User: My target is mycothiol acetyltransferase from Planctomycetes bacterium Pla163, possibly a single domain of it.

Target sequence: MIRRLVPSDAEAFATLRSASLADVPDAFAASPATDRFTNTDAVRELLDPAAPAPVLGAFRGDELVGAAGLFVPHHAKMEHKAVVWGTYVMPAARGSGLGEALMRALVDAARAMPGIDWVALDVSVTAAAAHRLYERIGFSSWGLEPDGLRVAGRSIDVHHMGLRL

Starting minibinder: MTKEEREREIRELEALIDDLEEELMRKAREAGHGNPFFSTKGLPPELIDAYWDALIALWKLRAAQ

In silico complex, binder last:
């Protein structure tokens, strides 16, 4: 049900990514027209086994219905942190516990990475359900960034959250 | 590729990535948000693409060691 994505999953992920940007534009800075990871070839590169941090997928049978990734900034002073990105679950799969399972698996993956002591994420104030989910998992808000996103001319504030591993 | 060539290319990619991360942080601050690794809003797509290209290249070179 939850597993690390591999290069053969690239088309499914690119499709899911495109759907996520259209579904919840308030949750992502990227747009469907310019986002690198709506391109299957770019995703295939991203999902290379050489990547130090995974992208996890939530599956219903053979169907990819959700995904979330980890990213570790290269900079030496920031190598102890893993950043969550691209979190999405399709509407039809919400309410089944898949979002929580996906995020718990992602935290477990970060815990298994050498030298990672923190997991960090941003969540738009408009995503109250996601914020409550992250609190249940153990994330704590440490800041509110005013004007964190501009979507269709609207200013959206963003919570900065962290979890000590 | 020789071991020395791989090590040199790794160092060059690491330096490029450091420069790109500094530029991303500066652009994020100019766009009114503090962390380009969480949000790319207001960041040039070309800079984001260059950063990912360099990261992926580095991952592959390190995996070959």
């Amino acid at each position: 049900m939850i597993r690390r994505l591999v290069p053969s999953d690239a088309e499914a992920f690119a499709t899911l990514r495109s759907a996520s940007l259209a579904d919840v534009p308030d949750a992502f800075a990227a747009s469907p027209a310019t986002d690198r990871f709506t391109n299957t070839d770019a995703v295939r590169e991203l999902l290379d086994p050489a990547a130090p941090a995974p992208v996890l997928g939530a599956f219903r049978g053979d169907e990819l219905v959700g995904a979330a990734g980890l990213f570790v900034p290269h900079h030496a002073k920031m190598e102890h942190k893993a950043v969550v990105w691209g979190t999405y679950v399709m509407p039809a799969a919400r309410g089944s516990g898949l979002g929580e399972a996906l995020m718990r698996a992602l935290v477990d993956a970060a815990r298994a990475m050498p030298g990672i002591d923190w997991v960090a994420l941003d969540v738009s104030v408009t995503a109250a359900a996601a914020h409550r989910l992250y609190e249940r998992i153990g994330f704590s808000s440490w800041g509110l960034e005013p004007d964190g996103l501009r979507v269709a001319g609207r200013s959206i504030d963003v919570h900065h959250m962290g979890l000590r591993l | 590729m020789t071991k020395e060539e791989r090590e040199r290319e790794i160092r060059e990619l690491e330096a490029l990535i450091d420069d790109l991360e500094e530029e991303l942080m500066r652009k994020a601050r100019e766009a009114g948000h503090g962390n380009p690794f969480f949000s790319t809003k207001g960041l040039p797509p070309e800079l984001i693409d260059a950063y990912w290209d360099a990261l992926i290249a580095l991952w592959k070179l390190r995996a070959a060691q």

What site does the binder occupy?

Expert: Its two helices and their connecting loop cover a surface offering the target's aromatic Phe71 and His74, charged Arg36 and Glu45, and a small nonpolar patch at Ala50, Ala51 and Pro52. All structures and outcomes here are computed rather than measured, so real binding may differ. Each variant is made from, and compared with, the incumbent, the best design so far.

User: In what direction, if any, would G32V+F37Y+F38M move binding?

Expert: Downward, by prediction. In the binder's loop, Phe37 rests against the target's Phe71, Pro73 and Met78, and Phe38 against the target's Val83, Ala120 and Asp122. The variant cannot be placed reliably. Losing a ring at 38 or glycine's flexibility at 32 could be responsible.

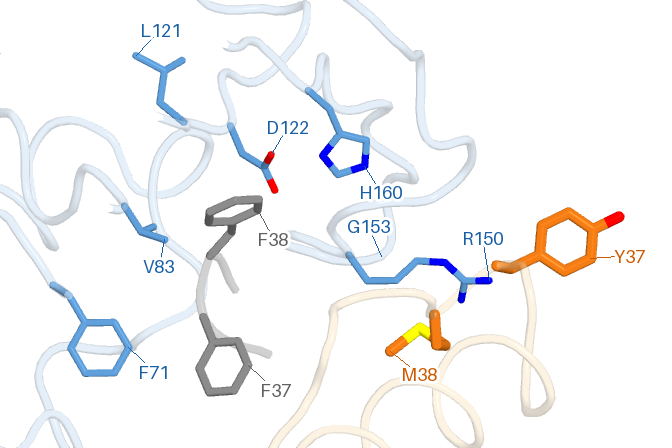
F38M and F37Y overlaid on the incumbent's pose, with old side chains gray, new ones orange, and target residues including Phe71, Val83 and Asp122 blue. The close-ups each come from a single predicted structure, whose polar contacts are dashed; a bond that most other predictions lack is treated as absent in the text.

User: Would W52I+W59R be a stronger or a weaker candidate?

Expert: Far weaker, the prediction suggests, with no dependable pose. On the binder's second helix, Trp52 nestles among the target's Arg36, Phe37, Leu46 and Phe71, while Trp59 covers target Ala50 to Pro52. A smaller isoleucine and a charged arginine probably cannot replace those broad rings.

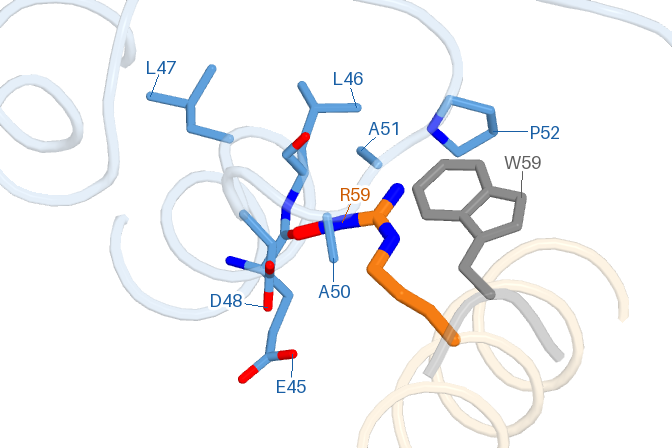
W59R beside target Asp48, Ala50, Ala51 and Pro52.

User: Tell me whether E14H+D49E affects binding.

Expert: It seems to: predicted binding weakens. Binder Glu14 lies against target His74, and binder Asp49 forms a salt bridge with target Arg36. Glutamate keeps that charge but changes its reach. With the variant's placement uncertain, neither substitution can be singled out.

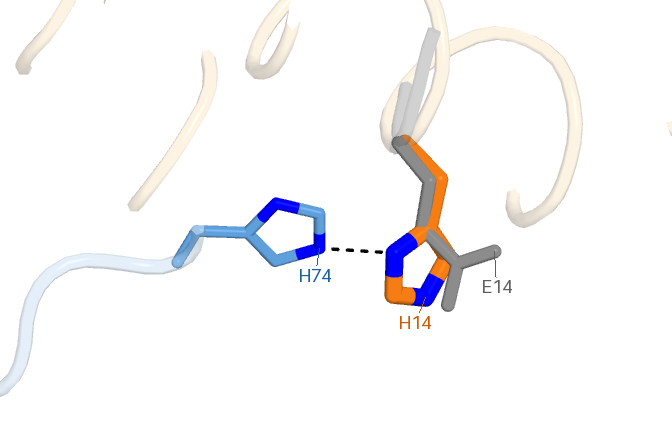
E14H beside target His74.

User: What's the binding outcome of S39W+Y51M+L58F?

Expert: A predicted reduction. Binder Tyr51 loses the ring that meets target Phe71, while binder Ser39 and Leu58, which only graze the target, become bulkier. Lost aromatic packing or crowding is plausible, but there is no trustworthy pose to check.

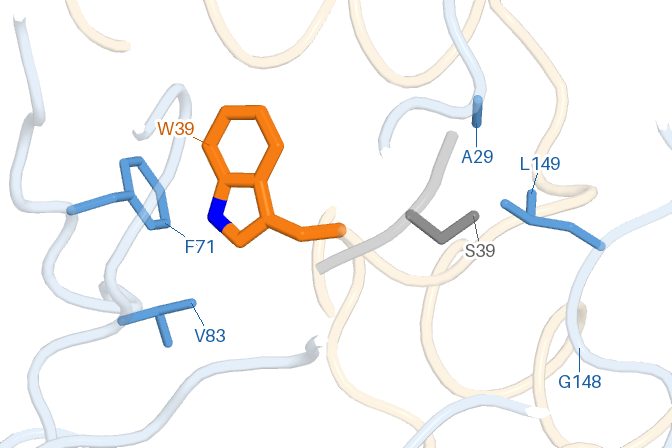
S39W with target Ala29, Gly148 and Leu149.

User: What does I17V+Y51F+L58M do to the strength of the complex?

Expert: Nothing notable, as modelled. Binder Val17 still touches target His74, now joined by binder Met58, and binder Phe51 meets target Phe71 without needing a hydroxyl. The binder's loop gains contact with target Leu149 but loses Pro73, Met78 and Val83. These modest changes may balance out.

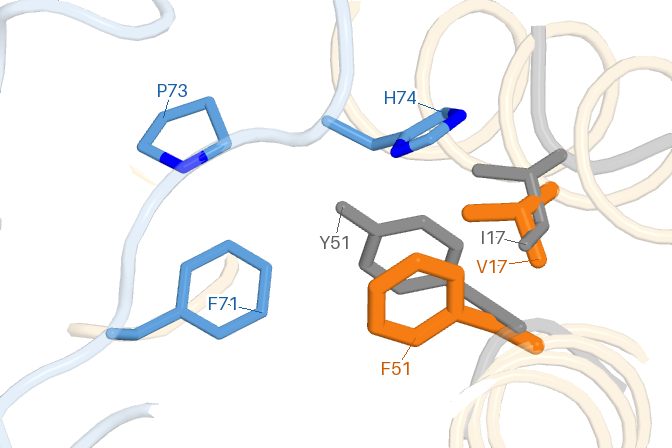
Y51F and I17V with target Phe71, Pro73 and His74.

User: Would ordering G34T give me a better binder than I have now?

Expert: No, an equivalent one is expected. Threonine, like glycine, merely brushes target Glu145 from the binder's loop. Nearby, binder Asn35 gains a hydrogen bond to target Asp122, while binder Phe37 lets go of target Met78.

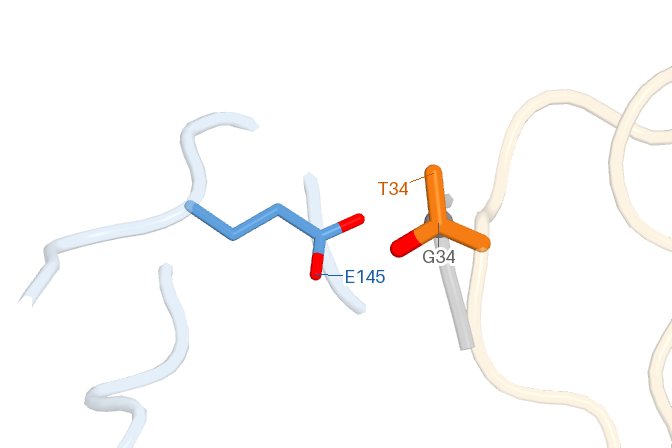
G34T near target Glu145.

User: In what direction, if any, would T2S+F37Y move binding?

Expert: Predicted binding stays about where it is. Binder position 2 has no lasting contact either way, and Tyr37 keeps phenylalanine's place against the target's Phe71, Pro73 and Met78. The shared ring apparently does the work.

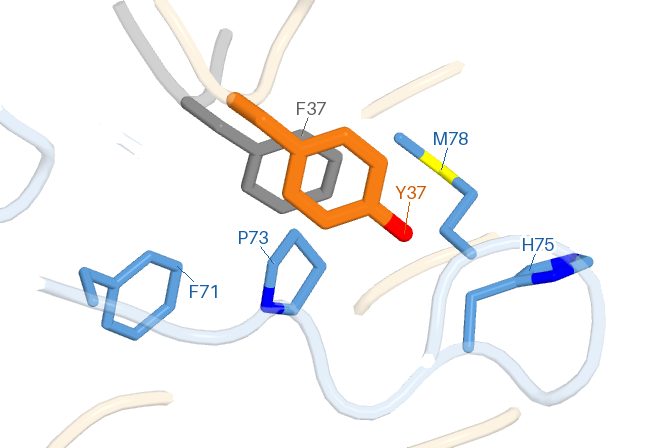
F37Y with target Phe71, Pro73, His75 and Met78.

User: Would D18H+Y51W be a stronger or a weaker candidate?

Expert: Neither; it is predicted to be equivalent. Binder His18 settles against target His75, which aspartate only skims. Binder Trp51 retains contact with target Phe71, but binder Leu55 loses it, so the larger ring may simply redistribute the packing.

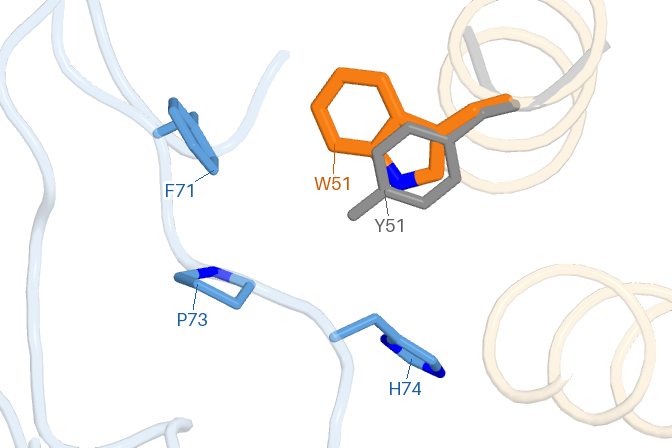
Y51W with target Phe71, Pro73 and His74.

User: Tell me whether S39E+T40V affects binding.

Expert: It doesn't appear to in the prediction. Binder Glu39 turns a marginal contact into a salt bridge with target Arg17, while binder Val40 stays peripheral. Binder Phe38 trades the target's Val83 and Asp122 for Trp85. The new charge pair may barely repay the cost of shedding water.

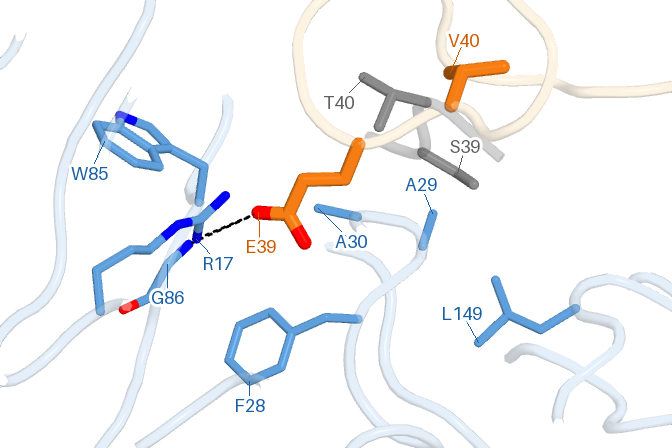
S39E and T40V with target Arg17, Ala29, Ala30 and Trp85.

User: What's the binding outcome of E14F+G32A+K60V?

Expert: A large computed reduction, leaving the complex's arrangement unclear. Valine cannot make binder Lys60's salt bridge with target Glu45. That may matter, but the binder also swaps the glutamate beside target His74 and a flexible loop glycine, so the cause stays open.

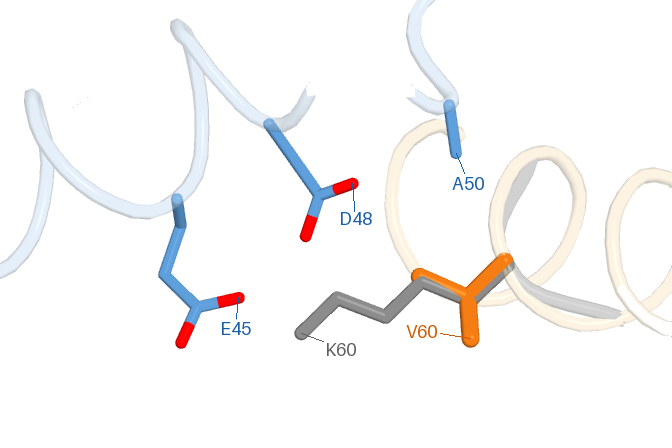
K60V overlaid on the incumbent's pose, with target Glu45, Asp48 and Ala50.

User: What does W59R alone do to the strength of the complex?

Expert: It weakens the modelled complex, and no clear pose emerges. The target's Ala50, Ala51 and Pro52 probably suit the flat face of binder Trp59 better than a flexible, charged arginine. The larger drop with W52I+W59R suggests that binder Trp52 contributes too.

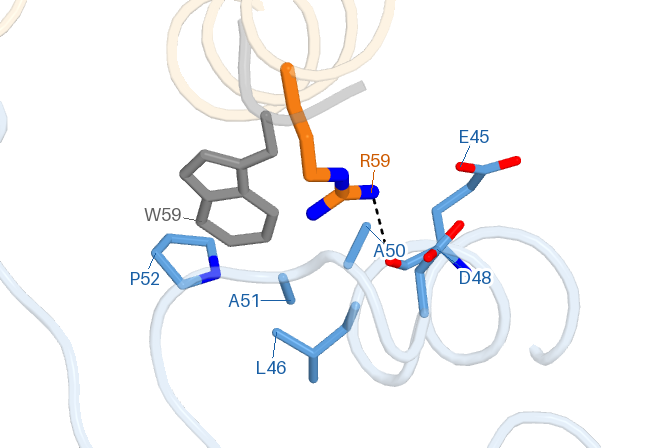
W59R with target Glu45, Ala50, Ala51 and Pro52.

User: Would ordering I17V+F38Y give me a better binder than I have now?

Expert: Yes, a better one by prediction, so this variant replaces the starting design as incumbent. Binder Val17 keeps its contact with target His74, and binder Tyr38 stays against the target's Val83, Ala120 and Asp122. Elsewhere, binder Lys41 reaches target Gly148 and binder Lys60 reaches target Asp48. Tyrosine may suit its partly polar surroundings, but neither substitution is tested alone.

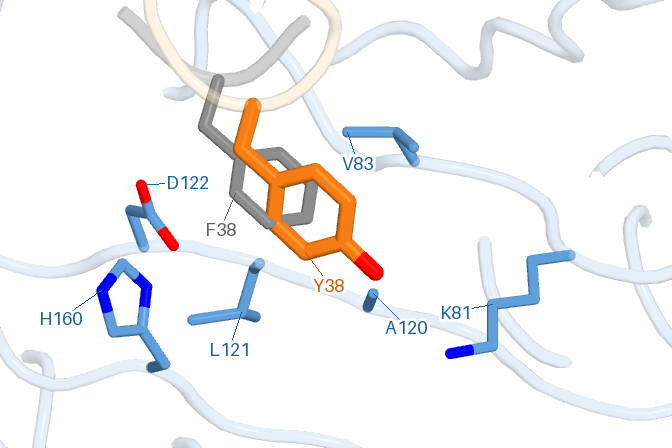
F38Y with target Val83, Ala120 and Asp122.

User: In what direction, if any, would E21W move binding?

Expert: Downward, as modelled. Glu21, on the binder's first helix, hydrogen-bonds to the backbone of target His74 and His75. Tryptophan instead leans on the target's Pro73, His75 and Met78, and the pose shifts. Binder Asn35 and Leu58 gain contacts, but binder Asp18 loses its hydrogen bond to target His74, and binder Met25 leaves target His75 and Met78. The gains apparently fail to cover the losses.

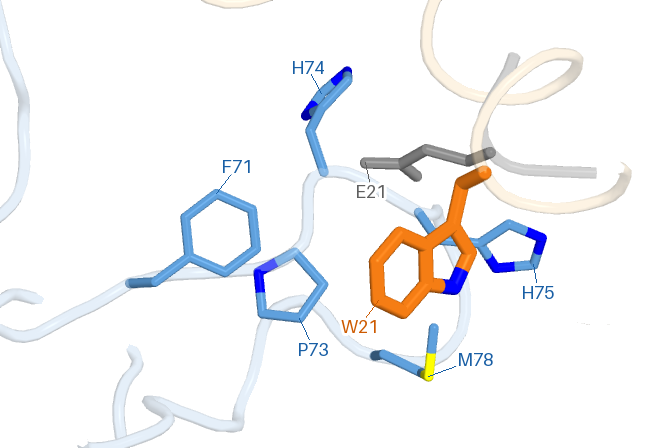
E21W with target Pro73, His74, His75 and Met78.

User: Would E14Q+F37Y+R62L be a stronger or a weaker candidate?

Expert: Weaker, according to the prediction, which cannot settle on a placement. Binder Glu14 rests on target His74 and binder Arg62 just reaches it; both lose their charge. Tyrosine at binder position 37 is tolerated against target Phe71, Pro73 and Met78 in T2S+F37Y, so the lost charges may matter more, although that comparison involves the earlier incumbent.

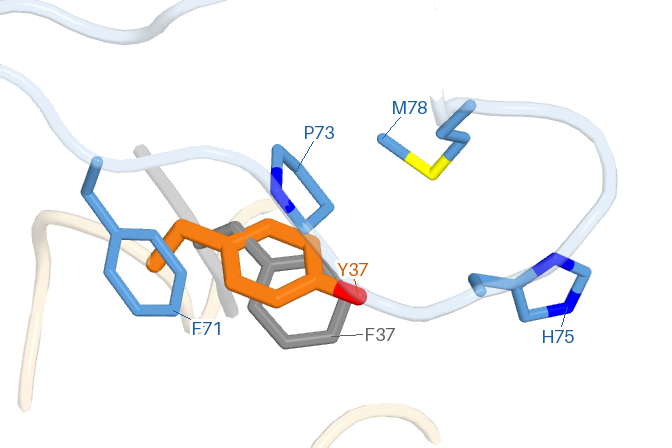
F37Y with target Phe71, Pro73, His75 and Met78.

User: Tell me whether E21W+S39N+I48V affects binding.

Expert: It seems to: predicted binding improves greatly, making this the incumbent. The binder repositions, and its Trp21 lies against target Phe71 and His74, replacing glutamate's backbone hydrogen bonds. Binder Asn39, where serine hardly engages, meets target Ala30 and hydrogen-bonds to target Thr34. Binder Val48 reaches target Arg36, whereas isoleucine has no stable partner.

The binder's Phe37 now sits among the target's Phe37, Leu46 and Trp85, while binder Glu14, Asp18 and Met25 give up contacts with target His74 or His75. Since E21W alone is unfavorable, the gain seems to need one or both of its companions.

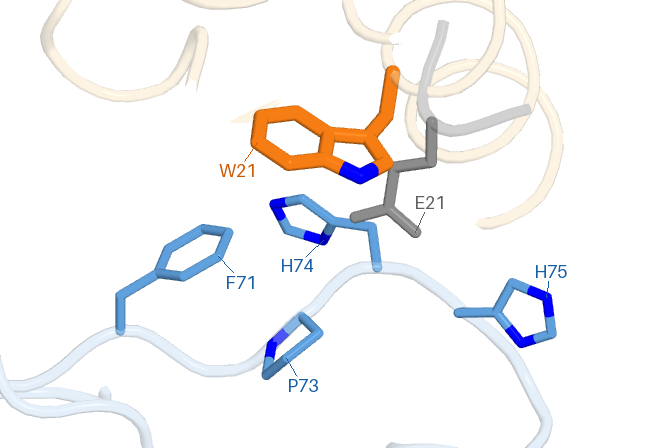
E21W with target Phe71, Pro73, His74 and His75.

User: What's the binding outcome of D18G+Y51F+W59F?

Expert: A large predicted reduction, with no reliable structure for the complex. In the incumbent, binder Tyr51 hydrogen-bonds to target His74, so a hydroxyl that is dispensable in the earlier pose may now count. Phenylalanine at binder position 59 offers less surface than tryptophan to target Asp48 and Ala50 to Pro52. Binder Asp18 only skims target His74, but glycine could loosen the first helix. Any of the three may contribute.

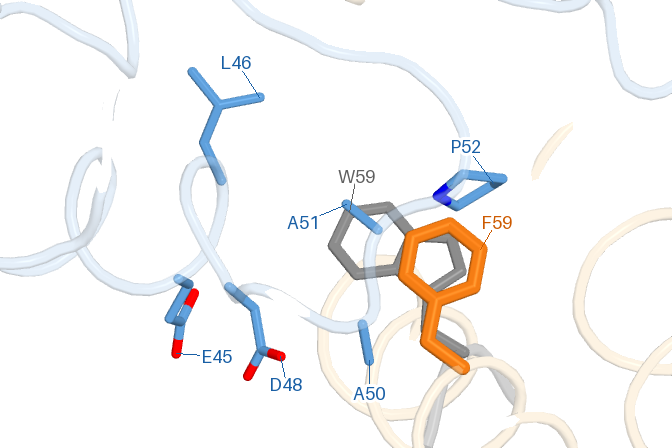
W59F overlaid on the incumbent's pose, with target Asp48, Ala50, Ala51 and Pro52.

User: What does W21E+Y38F+N39D do to the strength of the complex?

Expert: It greatly weakens the modelled complex. Binder Glu21 recovers its hydrogen bonds to the backbone of target His74 and His75 but lacks tryptophan's contact with target Phe71. Binder Phe38 still meets target Phe37 and Trp85, but trades tyrosine's backbone pairing with target Arg36 for a backbone hydrogen bond to target Arg17. Binder Asp39 touches target Ala29 and Ala30 without asparagine's hydrogen bond to target Thr34.

Some starting contacts return, including binder Asp49's salt bridge with target Arg36, while binder Phe37 leaves the target's Phe37, Leu46 and Trp85. The restored polar contacts apparently cannot make up for the loop's lost fit.

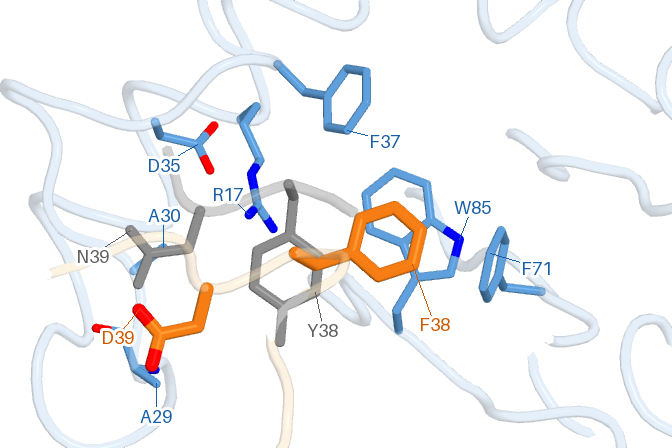
Y38F and N39D with target Arg17, Ala29, Ala30, Phe37, Phe71 and Trp85.

User: Would ordering K60R give me a better binder than I have now?

Expert: Yes, a better one is expected, and it becomes the incumbent. Near the end of the binder's second helix, Arg60 keeps lysine's salt bridge with target Asp48 and also lies against target Ala50. Arginine's longer side chain, with its flat charged tip, probably lets it serve both the acid and the neighboring nonpolar patch.

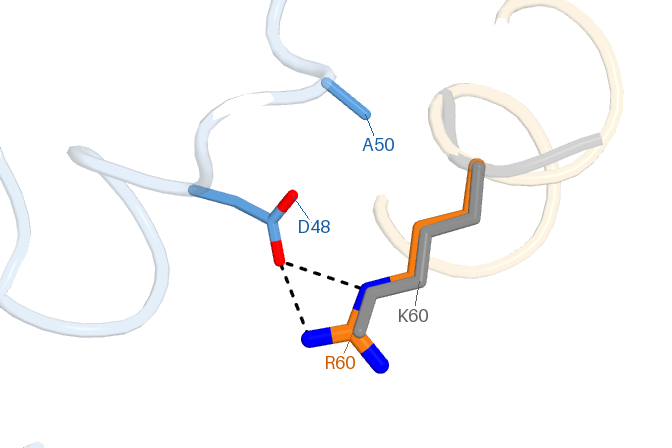
K60R with target Asp48 and Ala50.

User: Which design is best overall?

Expert: The one carrying I17V+E21W+F38Y+S39N+I48V+K60R. It is predicted to bind far better than the starting design, and its interface is modelled with confidence.

Final sequence: MTKEEREREIRELEALVDDLWEELMRKAREAGHGNPFYNTKGLPPELVDAYWDALIALWRLRAAQ

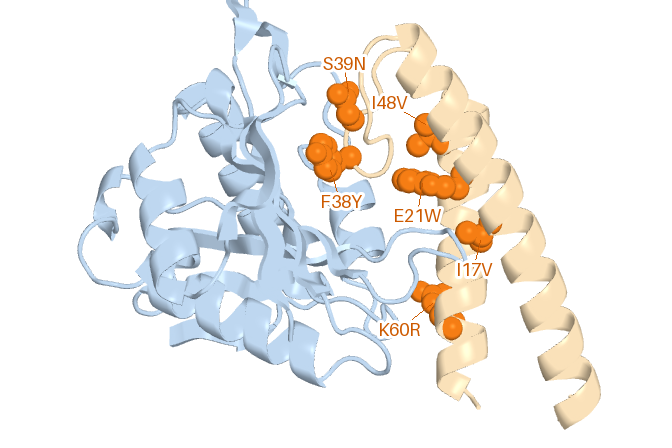
The whole final complex, with the target pale blue, the binder pale orange, and side chains that differ from the start as orange spheres.

User: What does this target want from a binder?

Expert: The predictions favor an aromatic core. Binder Phe37 and Tyr38 cover the target's Phe37 and Trp85, binder Trp52 meets target Arg36, Phe37 and Leu46, and binder Trp59 spans target Ala50 to Pro52. Binder Trp21 suits target Phe71 and His74 in the company of binder Asn39 and Val48, but not as a lone substitution.

Around that core, they favor matched polar groups on the binder: Asn39 and the Thr40 backbone toward target Thr34, the Tyr51 hydroxyl toward target His74, and Arg60 toward target Asp48. Small nonpolar valines at binder positions 17 and 48 touch target His74 and Arg36, respectively.

The clearest thing to avoid, by prediction, is arginine in place of binder Trp59. Shrinking either tryptophan on the second helix, removing the positive charge at 60, or putting glycine in the first helix also looks unfavorable, though each is seen only alongside other substitutions.